# Reshaping a minibinder against tetratricopeptide repeat domain 32

The target is tetratricopeptide repeat domain 32 from Boreoeutheria, possibly just one domain of the protein: MEGRQEQERQKTLALAQARFQKGEYIEAEALYSAYIRQCACAAAVGTSPRSKCSPKDLATAYNNRGQIKYFRVDFDDAMDDYTSAIQVQPNFEVPYYNRGLILYRLGYFDEALEDFKKVLDLNPGFHDATLSSKQTILDKEEKQRRNPKKKSLKNLT

The starting design is a 63-residue minibinder: MTQEEEIEELKKELAELAKNYKLSEKTERIVDFLLNTDLPESSDGAQLWLKSMRREIQKIRKQ

Backbone model:
């Protein structure tokens, strides 16, 4: 029973990945959601290591579902999925980068820089995080130039 | 009307609403992203963007 259920979960994930690579995002999202539900169900009833989903596979499912939500500009829902991927696998750098991008687009520059720093701590060769950090610093400085009263108040303390 | 034509029509409506309504900073940033970023390169991408632009238009009109 558990071995067959593991095979079914792995088939669901493989189908989700194939649909995602083809740009069939509506179906990929449904399949990632099904995989995540199957993982939650297996954790609740299973006691063996084979009944658990791999943390890396589960984090991948959350991250990729988050990217689909990002493509439809559902930024809050996408951030929830990226945060779930981080909680499941904290040393997987990709969801930190993706959450950092949303934080940058929403104007939360310090928070975005924290996420980009974590990406580079985990994978120093992640060149897009270096570029995005530089752009975030430029935009933060531009925002401060447009609102010098805010900078003056900070200097008083 | 093609999906691309509908997207361009919704972009025009969204840009006009952004000129005429006071938007929160978050909504302004989402609208700027929709107006200035290219679609994902798939047919589902166009469908997702139509849904997103309709959602933002409705949200602005109801504020």
């Amino acid at each position: 029973m558990e071995g067959r259920q593991e095979q079914e979960r792995q088939k669901t994930l493989a189908l989700a990945q194939a649909r995602f690579q083809k740009g069939e995002y509506i179906e990929a999202e449904a399949l990632y959601s099904a995989y995540i539900r199957q993982c939650a169900c297996a954790a609740a009833v299973g006691t063996s290591p084979r009944s658990k989903c791999s943390p890396k596979d589960l984090a991948t499912a959350y991250n990729n579902r988050g990217q689909i939500k990002y493509f439809r500009v559902d930024f809050d829902d996408a951030m929830d999925d990226y945060t779930s991927a981080i909680q499941v696998q904290p040393n997987f750098e990709v969801p930190y980068y993706n959450r950092g991008l949303i934080l940058y687009r929403l104007g939360y520059f310090d928070e975005a820089l924290e996420d980009f720093k974590k990406v580079l701590d985990l994978n120093p060769g992640f060149h897009d995080a270096t570029l995005s950090s530089k752009q975030t610093i430029l935009d933060k400085e531009e925002k401060q130039r447009r609102n010098p009263k805010k900078k003056s108040l900070k200097n008083l303390t | 009307m093609t999906q691309e034509e509908e997207i361009e029509e919704l972009k025009k409506e969204l840009a006009e609403l952004a000129k005429n309504y006071k938007l929160s900073e978050k909504t302004e940033r989402i609208v700027d992203f929709l107006l200035n970023t290219d679609l994902p390169e798939s047919s589902d991408g166009a469908q997702l963007w139509l849904k997103s632009m309709r959602r933002e238009i409705q949200k602005i009109r109801k504020q």

The site spans the target's stretch from Gly23 to Glu27, an aromatic and hydrophobic patch around Phe71, Val73 and Phe75, and a neighboring surface around Leu106, with Lys143 nearby. The binder meets it with helices 2 and 3 and the loop between them. Every structure and change in binding described here is computed, not measured. Mutations are always in the binder, and each trial starts from the best design so far.

Trial 1. Ile30→Ala shortens a helix 2 side chain that rests against the target's Phe75 and Leu106. Here's the takeaway: predicted binding deteriorates sharply, and the mutation is dropped. Alanine only grazes the target's Val73, and the binder's Glu25 loses its salt bridge to Lys143. A methyl group is probably too small to cover this hydrophobic patch.

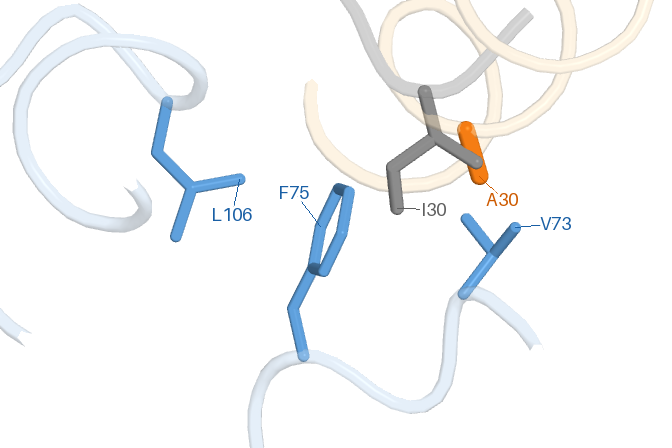
Ile30→Ala beside the target's Val73, Phe75 and Leu106, with the old side chain gray, the new one orange and target residues blue. Only one of the repeated predictions is pictured each time, with dashes for its possible hydrogen bonds; only those that persist from model to model count as bonds in the text.

Trial 2. Asp44→Trp replaces a helix 3 residue that nestles against the target's Glu24, Tyr25 and Ile26 and hydrogen-bonds to the backbone of the last two. So, versus the best design so far, the variant is predicted to bind far more weakly. No reliable pose emerges. Aspartate is well suited to accepting hydrogen bonds from backbone NH groups, a job a bulky indole cannot take over.

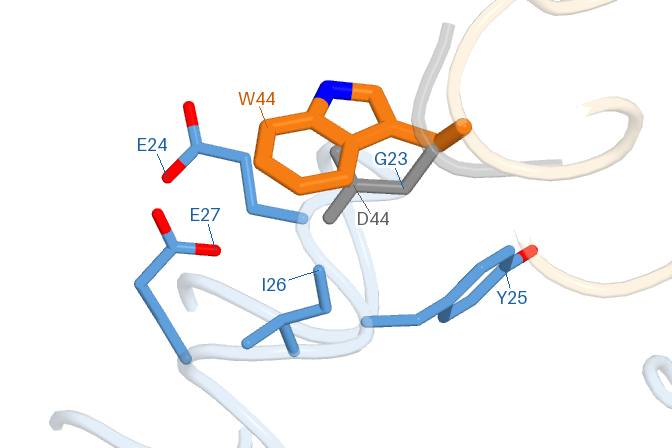
Asp44→Trp and the target's Gly23 through Glu27.

Trial 3. Asp44→Met puts a flexible, nonpolar side chain against that same target backbone. When it is introduced, the modelled complex is much weaker, so aspartate stays. Again the binder has no dependable placement. Since slender methionine also fails, the likely problem is the loss of aspartate's short polar grip, beyond any matter of bulk.

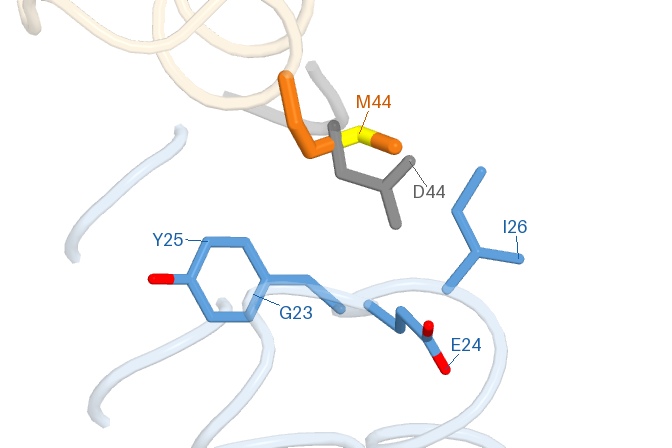
Asp44→Met alongside the target's Gly23, Glu24, Tyr25 and Ile26.

Trial 4. Phe33→Tyr adds a hydroxyl to a helix 2 ring that lies against the target's Val73, Phe75 and Arg105. Checked in silico, it looks like an upgrade, and it is carried forward. Tyrosine keeps the same partners, so the contacts don't explain the gain. Its polar tip may suit the edge of the hydrophobic patch.

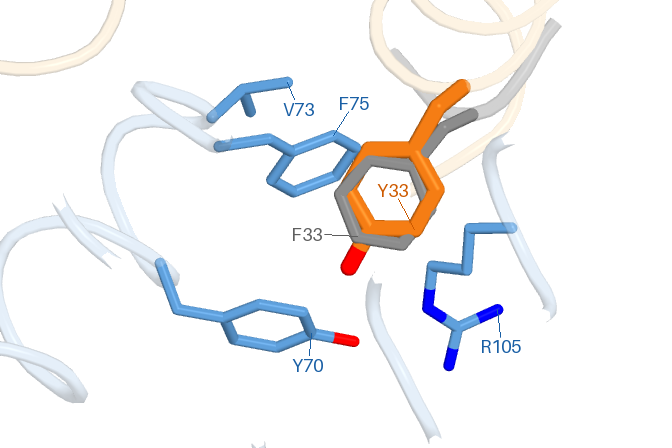
Phe33→Tyr among the target's Tyr70, Val73, Phe75 and Arg105.

Trial 5. Lys51→Glu reverses the charge of a helix 3 residue with no lasting target contact. Benchmarked against the best design so far, the variant ranks lower for predicted binding and is set aside. Glutamate finds no partner either. Other contacts shuffle, with the binder's Ile30, Pro40 and Gln47 losing touch with the target's Leu106, Phe71 and Ile26, respectively. The effect seems indirect.

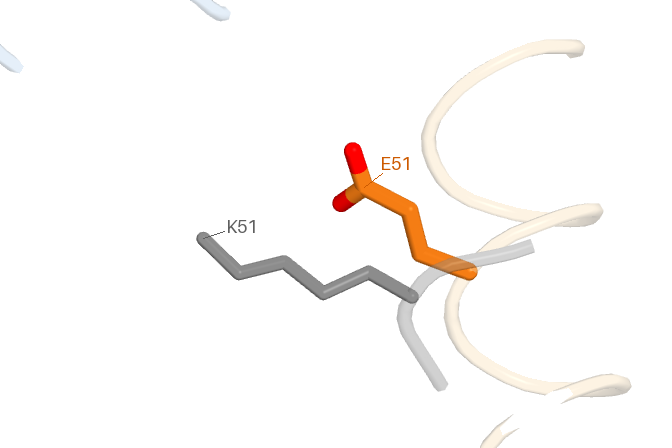
Lys51→Glu, with no target residue near enough to draw.

Trial 6. Arg29→Tyr comes with Gln47→Glu. The arginine, on helix 2, touches the target's Leu106 and Gly107 and sits near the like charge of Lys143; the glutamine, on helix 3, touches the target's Ile26. The takeaway is that predicted binding deteriorates badly, and the pair is discarded. Yet tyrosine keeps arginine's hydrophobic contacts and adds the target's Arg105, while glutamate still meets Ile26. These contacts offer no explanation.

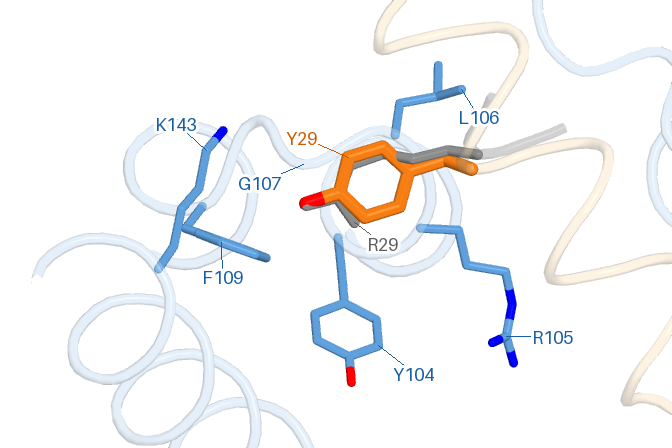
Arg29→Tyr near the target's Arg105, Leu106, Gly107 and Lys143.

Trial 7. Arg29→Tyr is now paired with Ser52→Gly, removing a helix 3 hydroxyl that bonds to the backbone of the target's Arg72. This variant is predicted to bind tighter than the best design so far, and both mutations stay. Tyrosine spreads across the target's Arg105, Leu106, Gly107 and Phe109, while glycine merely brushes Arg72 and Val73. The binder's Trp49 and Arg55 form new hydrogen bonds to the target backbone at Phe71 and Arg72. Less charge repulsion and a closer-seated helix 3 could both contribute, but neither mutation is tested alone.

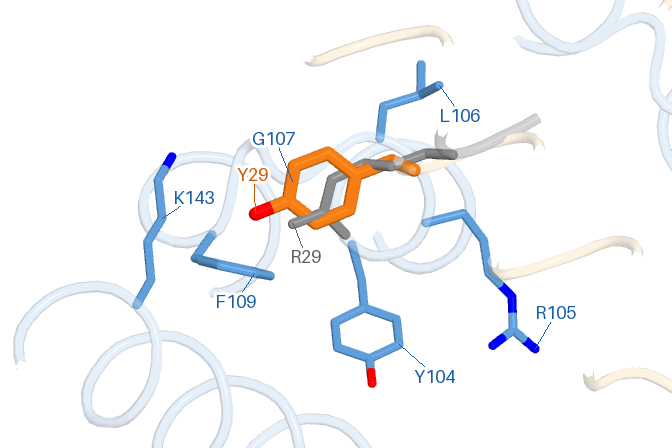
Arg29→Tyr with the target's Arg105, Leu106, Gly107 and Phe109.

Trial 8. Lys26→Leu and Leu48→Tyr alter both contacting helices. The lysine forms a salt bridge with the target's Asp76 and touches Leu106; the leucine sits among the target's Tyr25, Phe71 and Arg72. With both introduced, the predicted complex is far weaker, and neither is kept. There is no trustworthy pose to inspect. The lost charge pair, a crowded ring at position 48, or both may be responsible.

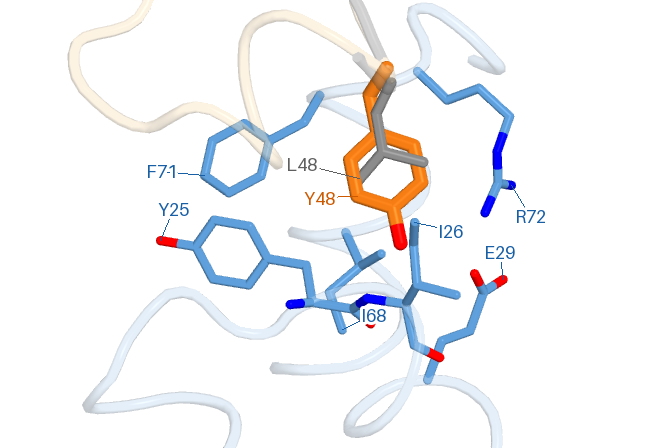
Leu48→Tyr, overlaid on the earlier design's pose, near the target's Tyr25, Ile26, Phe71 and Arg72.

Trial 9. Tyr29→His changes the ring covering the target's Leu106 and its neighbors, and Ser42→Ala removes a loop hydroxyl bonded to the backbone of the target's Gly23. In silico, this looks like a major downgrade, so the pair is dropped. Histidine touches and hydrogen-bonds to Leu106 but gives up Arg105, Gly107 and Phe109, and alanine holds nothing steadily. Either loss could plausibly loosen the interface.

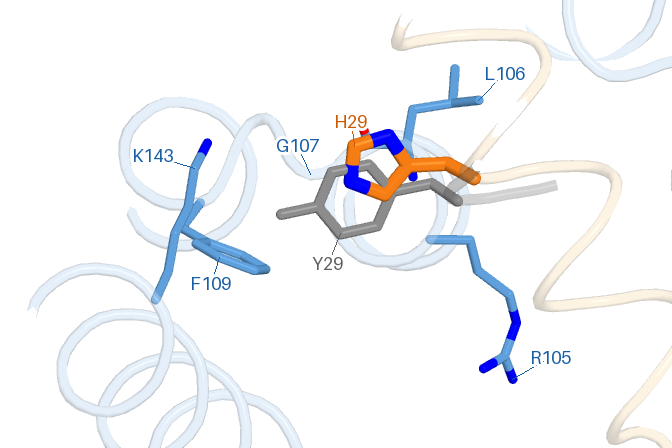
Tyr29→His beside the target's Arg105, Leu106, Gly107 and Phe109.

Trial 10. Ile30→Leu reshapes the side chain against the target's Phe75 and Leu106, while Gly45→Gln adds one where helix 3 scarcely reaches the target's Tyr25. The variant ranks higher for predicted binding and becomes the best design so far. Leucine retains only Phe75, glutamine lies against Tyr25 and Phe71, and the binder's Lys26 loses its salt bridge. Filling the space beside those aromatic rings may help, though the credit belongs to the pair.

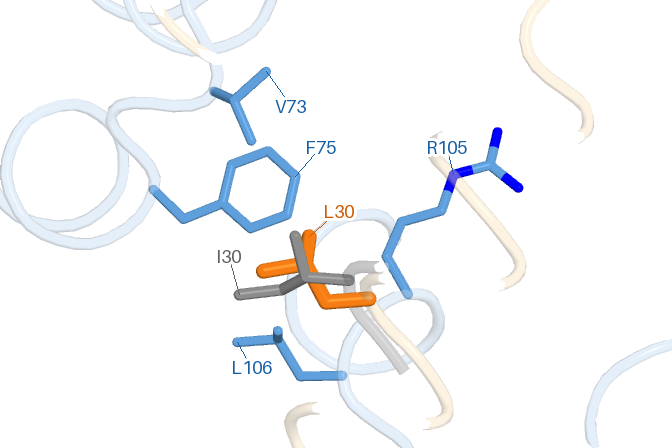
Ile30→Leu with the target's Val73, Phe75, Arg105 and Leu106.

Trial 11. Gln47→Glu returns on its own, at the residue touching the target's Ile26. Here's the takeaway: predicted binding holds about steady, and glutamine stays. Glutamate makes only glancing contact, suggesting this interaction matters little here. The drop in trial 6 may therefore have depended on that combination or on the earlier design.

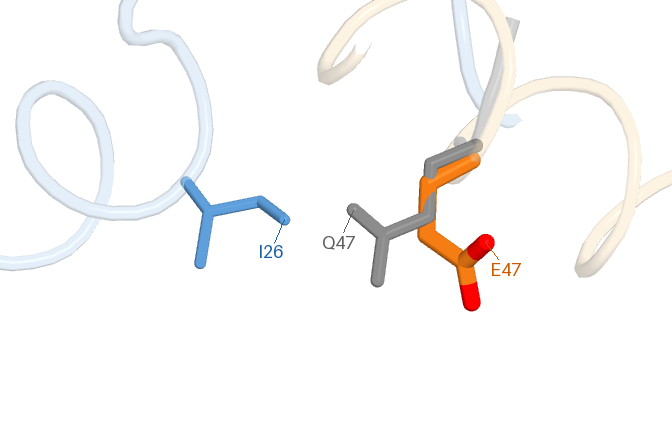
Gln47→Glu next to the target's Ile26.

Trial 12. Lys26→Val is combined with Leu48→Trp. The lysine now leans on the target's Leu106 and Tyr108, and the leucine on Ile26, Phe71 and Arg72. Against the best design so far, the variant is expected to bind much more weakly and is rejected. No convincing pose forms. As in trial 8, a large ring may not fit at position 48, but both trials also remove the lysine.

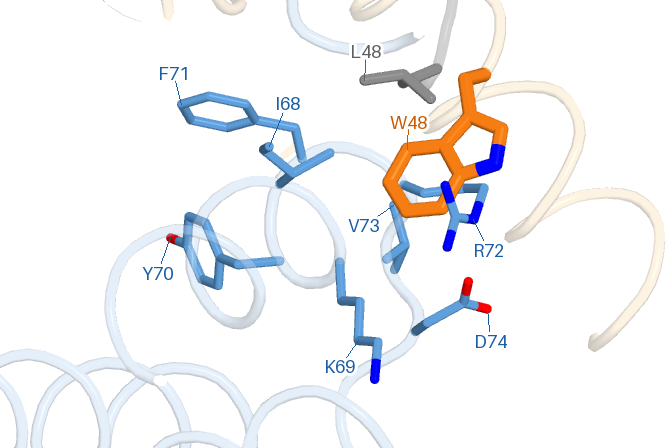
Leu48→Trp, overlaid on the earlier design's pose, by the target's Ile68, Phe71 and Arg72.

Trial 13. Glu25→Arg flips the charge of the helix 2 residue that forms a salt bridge with the target's Lys143. When it is introduced, the modelled complex is weaker, so glutamate remains. Arginine sits near both Lys143 and Lys150 of the target, probably turning attraction into repulsion. The binder's Lys26 regains its bridge to Asp76, apparently without making up the difference.

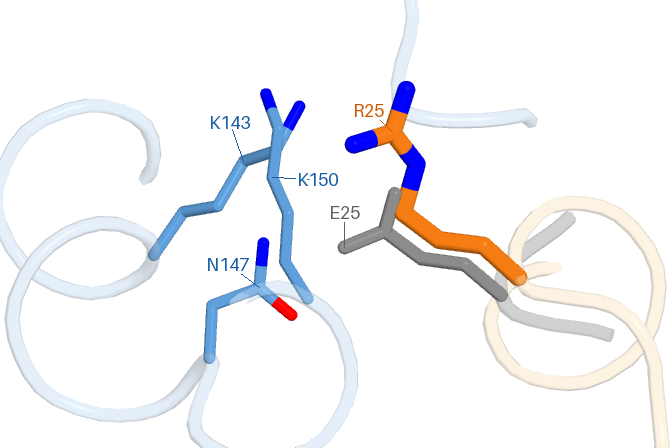
Glu25→Arg facing the target's Lys143, Asn147 and Lys150.

Trial 14. Leu30→Arg and Leu34→Met change helix 2 residues that contact the target's Phe75 and Val73, respectively. Checked computationally, the pair looks like a steep downgrade and is left behind. Arginine reaches both target residues and methionine keeps Val73, but the binder's Trp49 and Arg55 lose hydrogen bonds to the backbone of Phe71 and Arg72. Placing a charge on a hydrophobic patch is a likely cost, although methionine's share is unknown.

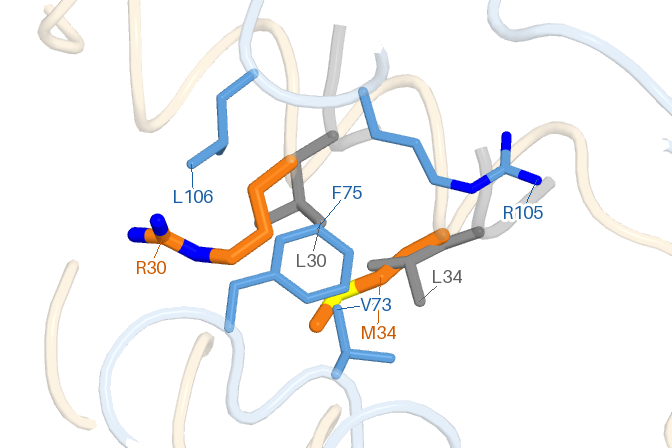
Leu30→Arg and Leu34→Met near the target's Val73, Phe75 and Leu106.

Trial 15. Trp49→Leu shrinks a helix 3 residue whose backbone hydrogen-bonds to that of the target's Phe71. Benchmarked against the best design so far, it ranks higher for predicted binding and is adopted. Leucine only skims the target's Phe71 and Val73, while the binder's Ser42 recovers a lapsed hydrogen bond to Gly23. Shedding bulk may let the loop settle, though the contacts don't establish that.

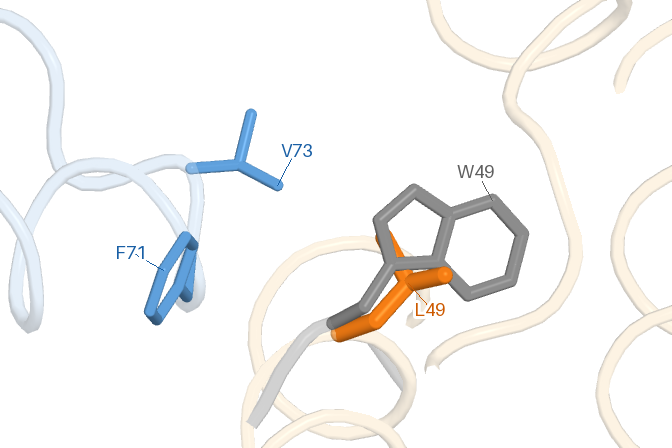
Trp49→Leu beside the target's Phe71 and Val73.

Trial 16. Asp44→Lys replaces the residue gripping the backbone of the target's Tyr25 and Ile26, and Lys51→Arg changes one that now touches the target's Arg72. The takeaway is a large deterioration in predicted binding, and neither mutation survives. The pose is again uncertain. Lysine cannot accept aspartate's hydrogen bonds, which fits trials 2 and 3, but the arginine's effect can't be separated out.

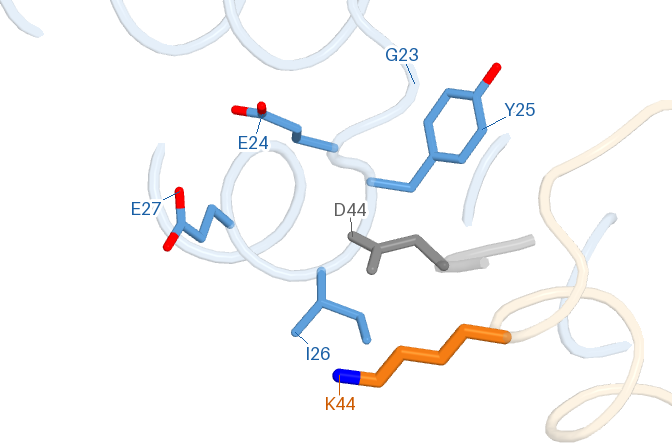
Asp44→Lys, overlaid on the earlier design's pose, along the target's Gly23 through Glu27.

Trial 17. Gln47→His changes the contact with the target's Ile26. Alongside it, Arg55→Ser shortens a helix 3 residue that forms a salt bridge with the target's Asp74 and hydrogen-bonds to the backbone of Arg72 and Val73. This variant is predicted to bind more weakly than the best design so far and is passed over. Histidine just grazes Ile26, and serine has no stable partner. Losing arginine's polar network seems the likelier cause, given the tolerance at position 47 in trial 11.

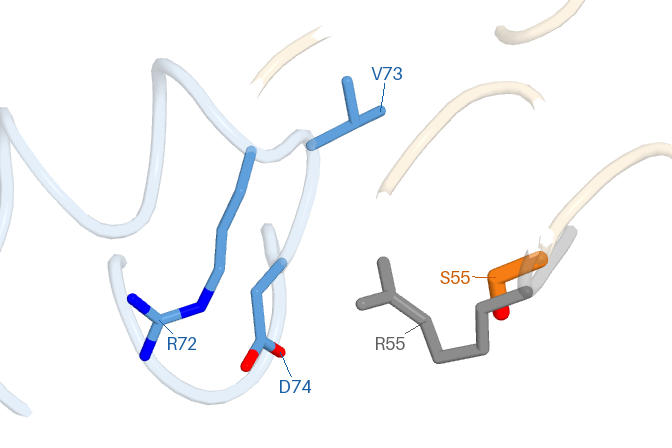
Arg55→Ser opposite the target's Arg72, Val73 and Asp74.

Trial 18. Ser42→Arg and Arg55→Met replace the residues bonded to the target's Gly23 and its Arg72–Asp74 stretch. With these introduced, the computed complex is far weaker, and both are dropped. The binder finds no reliable position. Methionine cannot reproduce arginine's polar bonds, and a long side chain may crowd the loop at position 42.

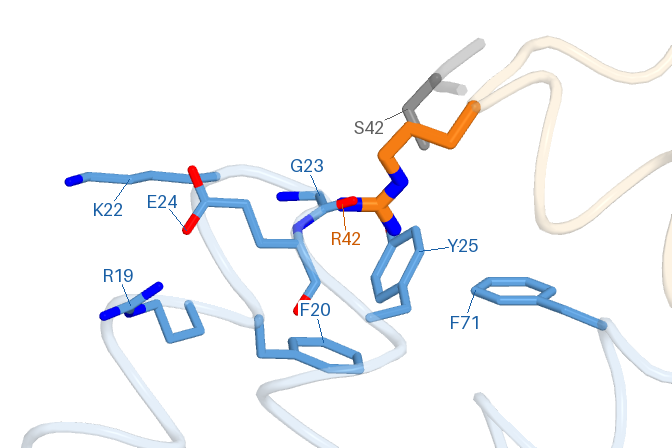
Ser42→Arg, overlaid on the earlier design's pose, near the target's Lys22, Gly23, Glu24 and Phe71.

Trial 19. Leu48→Glu and Arg55→Glu put acids where leucine meets the target's Phe71 and Arg72 and where arginine pairs with Asp74. In silico, it looks like a severe downgrade, and the pair is not kept. No credible pose results. One carboxylate would probably face an aromatic surface and the other a like charge, so either could hurt.

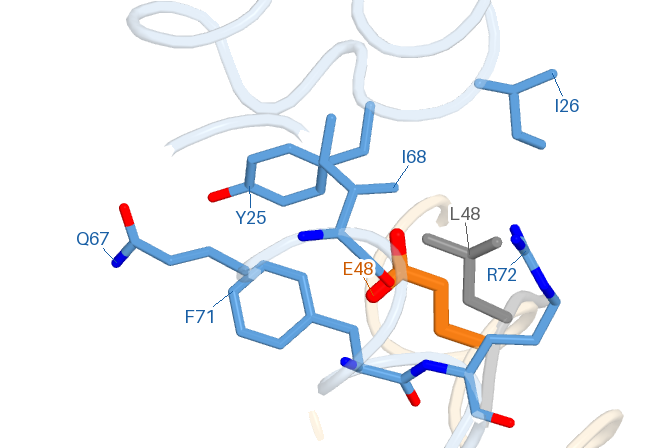
Leu48→Glu, overlaid on the earlier design's pose, near the target's Tyr25, Ile26, Phe71 and Arg72.

The best design overall comes from trial 15 and carries Arg29→Tyr, Ile30→Leu, Phe33→Tyr, Gly45→Gln, Trp49→Leu and Ser52→Gly. It is predicted to bind far better than the start, with a confidently modelled interface.

Its sequence is: MTQEEEIEELKKELAELAKNYKLSEKTEYLVDYLLNTDLPESSDQAQLLLKGMRREIQKIRKQ

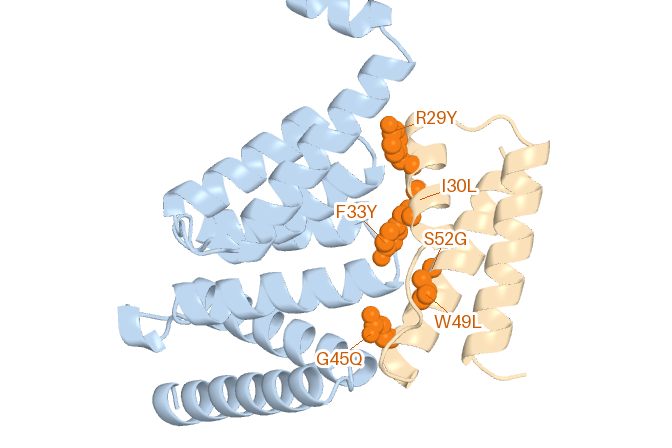
The final complex, with the target pale blue, the binder pale orange and side chains that differ from the start as orange spheres.

So what does this target want? On helix 2, the predictions favor a hydrophobic face: the binder's Leu30 and Leu34 against the target's Phe75 and Val73, and Tyr29 over Leu106 and Phe109. The binder's Tyr33 lies against the target's Phe75 and Arg105 and, in the final model, hydrogen-bonds to Tyr70. At the edge, an acid at position 25 suits the target's Lys143.

On the loop and helix 3, the predictions favor precise polar partners. The binder's Asp44, bonded to the backbone of the target's Tyr25 and Ile26, has the clearest support. Ser42 at the target's Gly23 and Arg55 at Asp74 also look worth keeping, though they were changed only in pairs. Between them, the favored design has Gln45 and Leu48 against the target's Phe71, leucine in place of tryptophan at 49, and glycine at 52.

The predictions argue against replacing Asp44, shrinking position 30 to alanine, or reversing the charge at 25 or 51. On the weaker evidence of paired mutations, they also discourage a charge at 30, stripping arginine from 55, and large rings or an acid at 48, with the rings tested only alongside the loss of Lys26.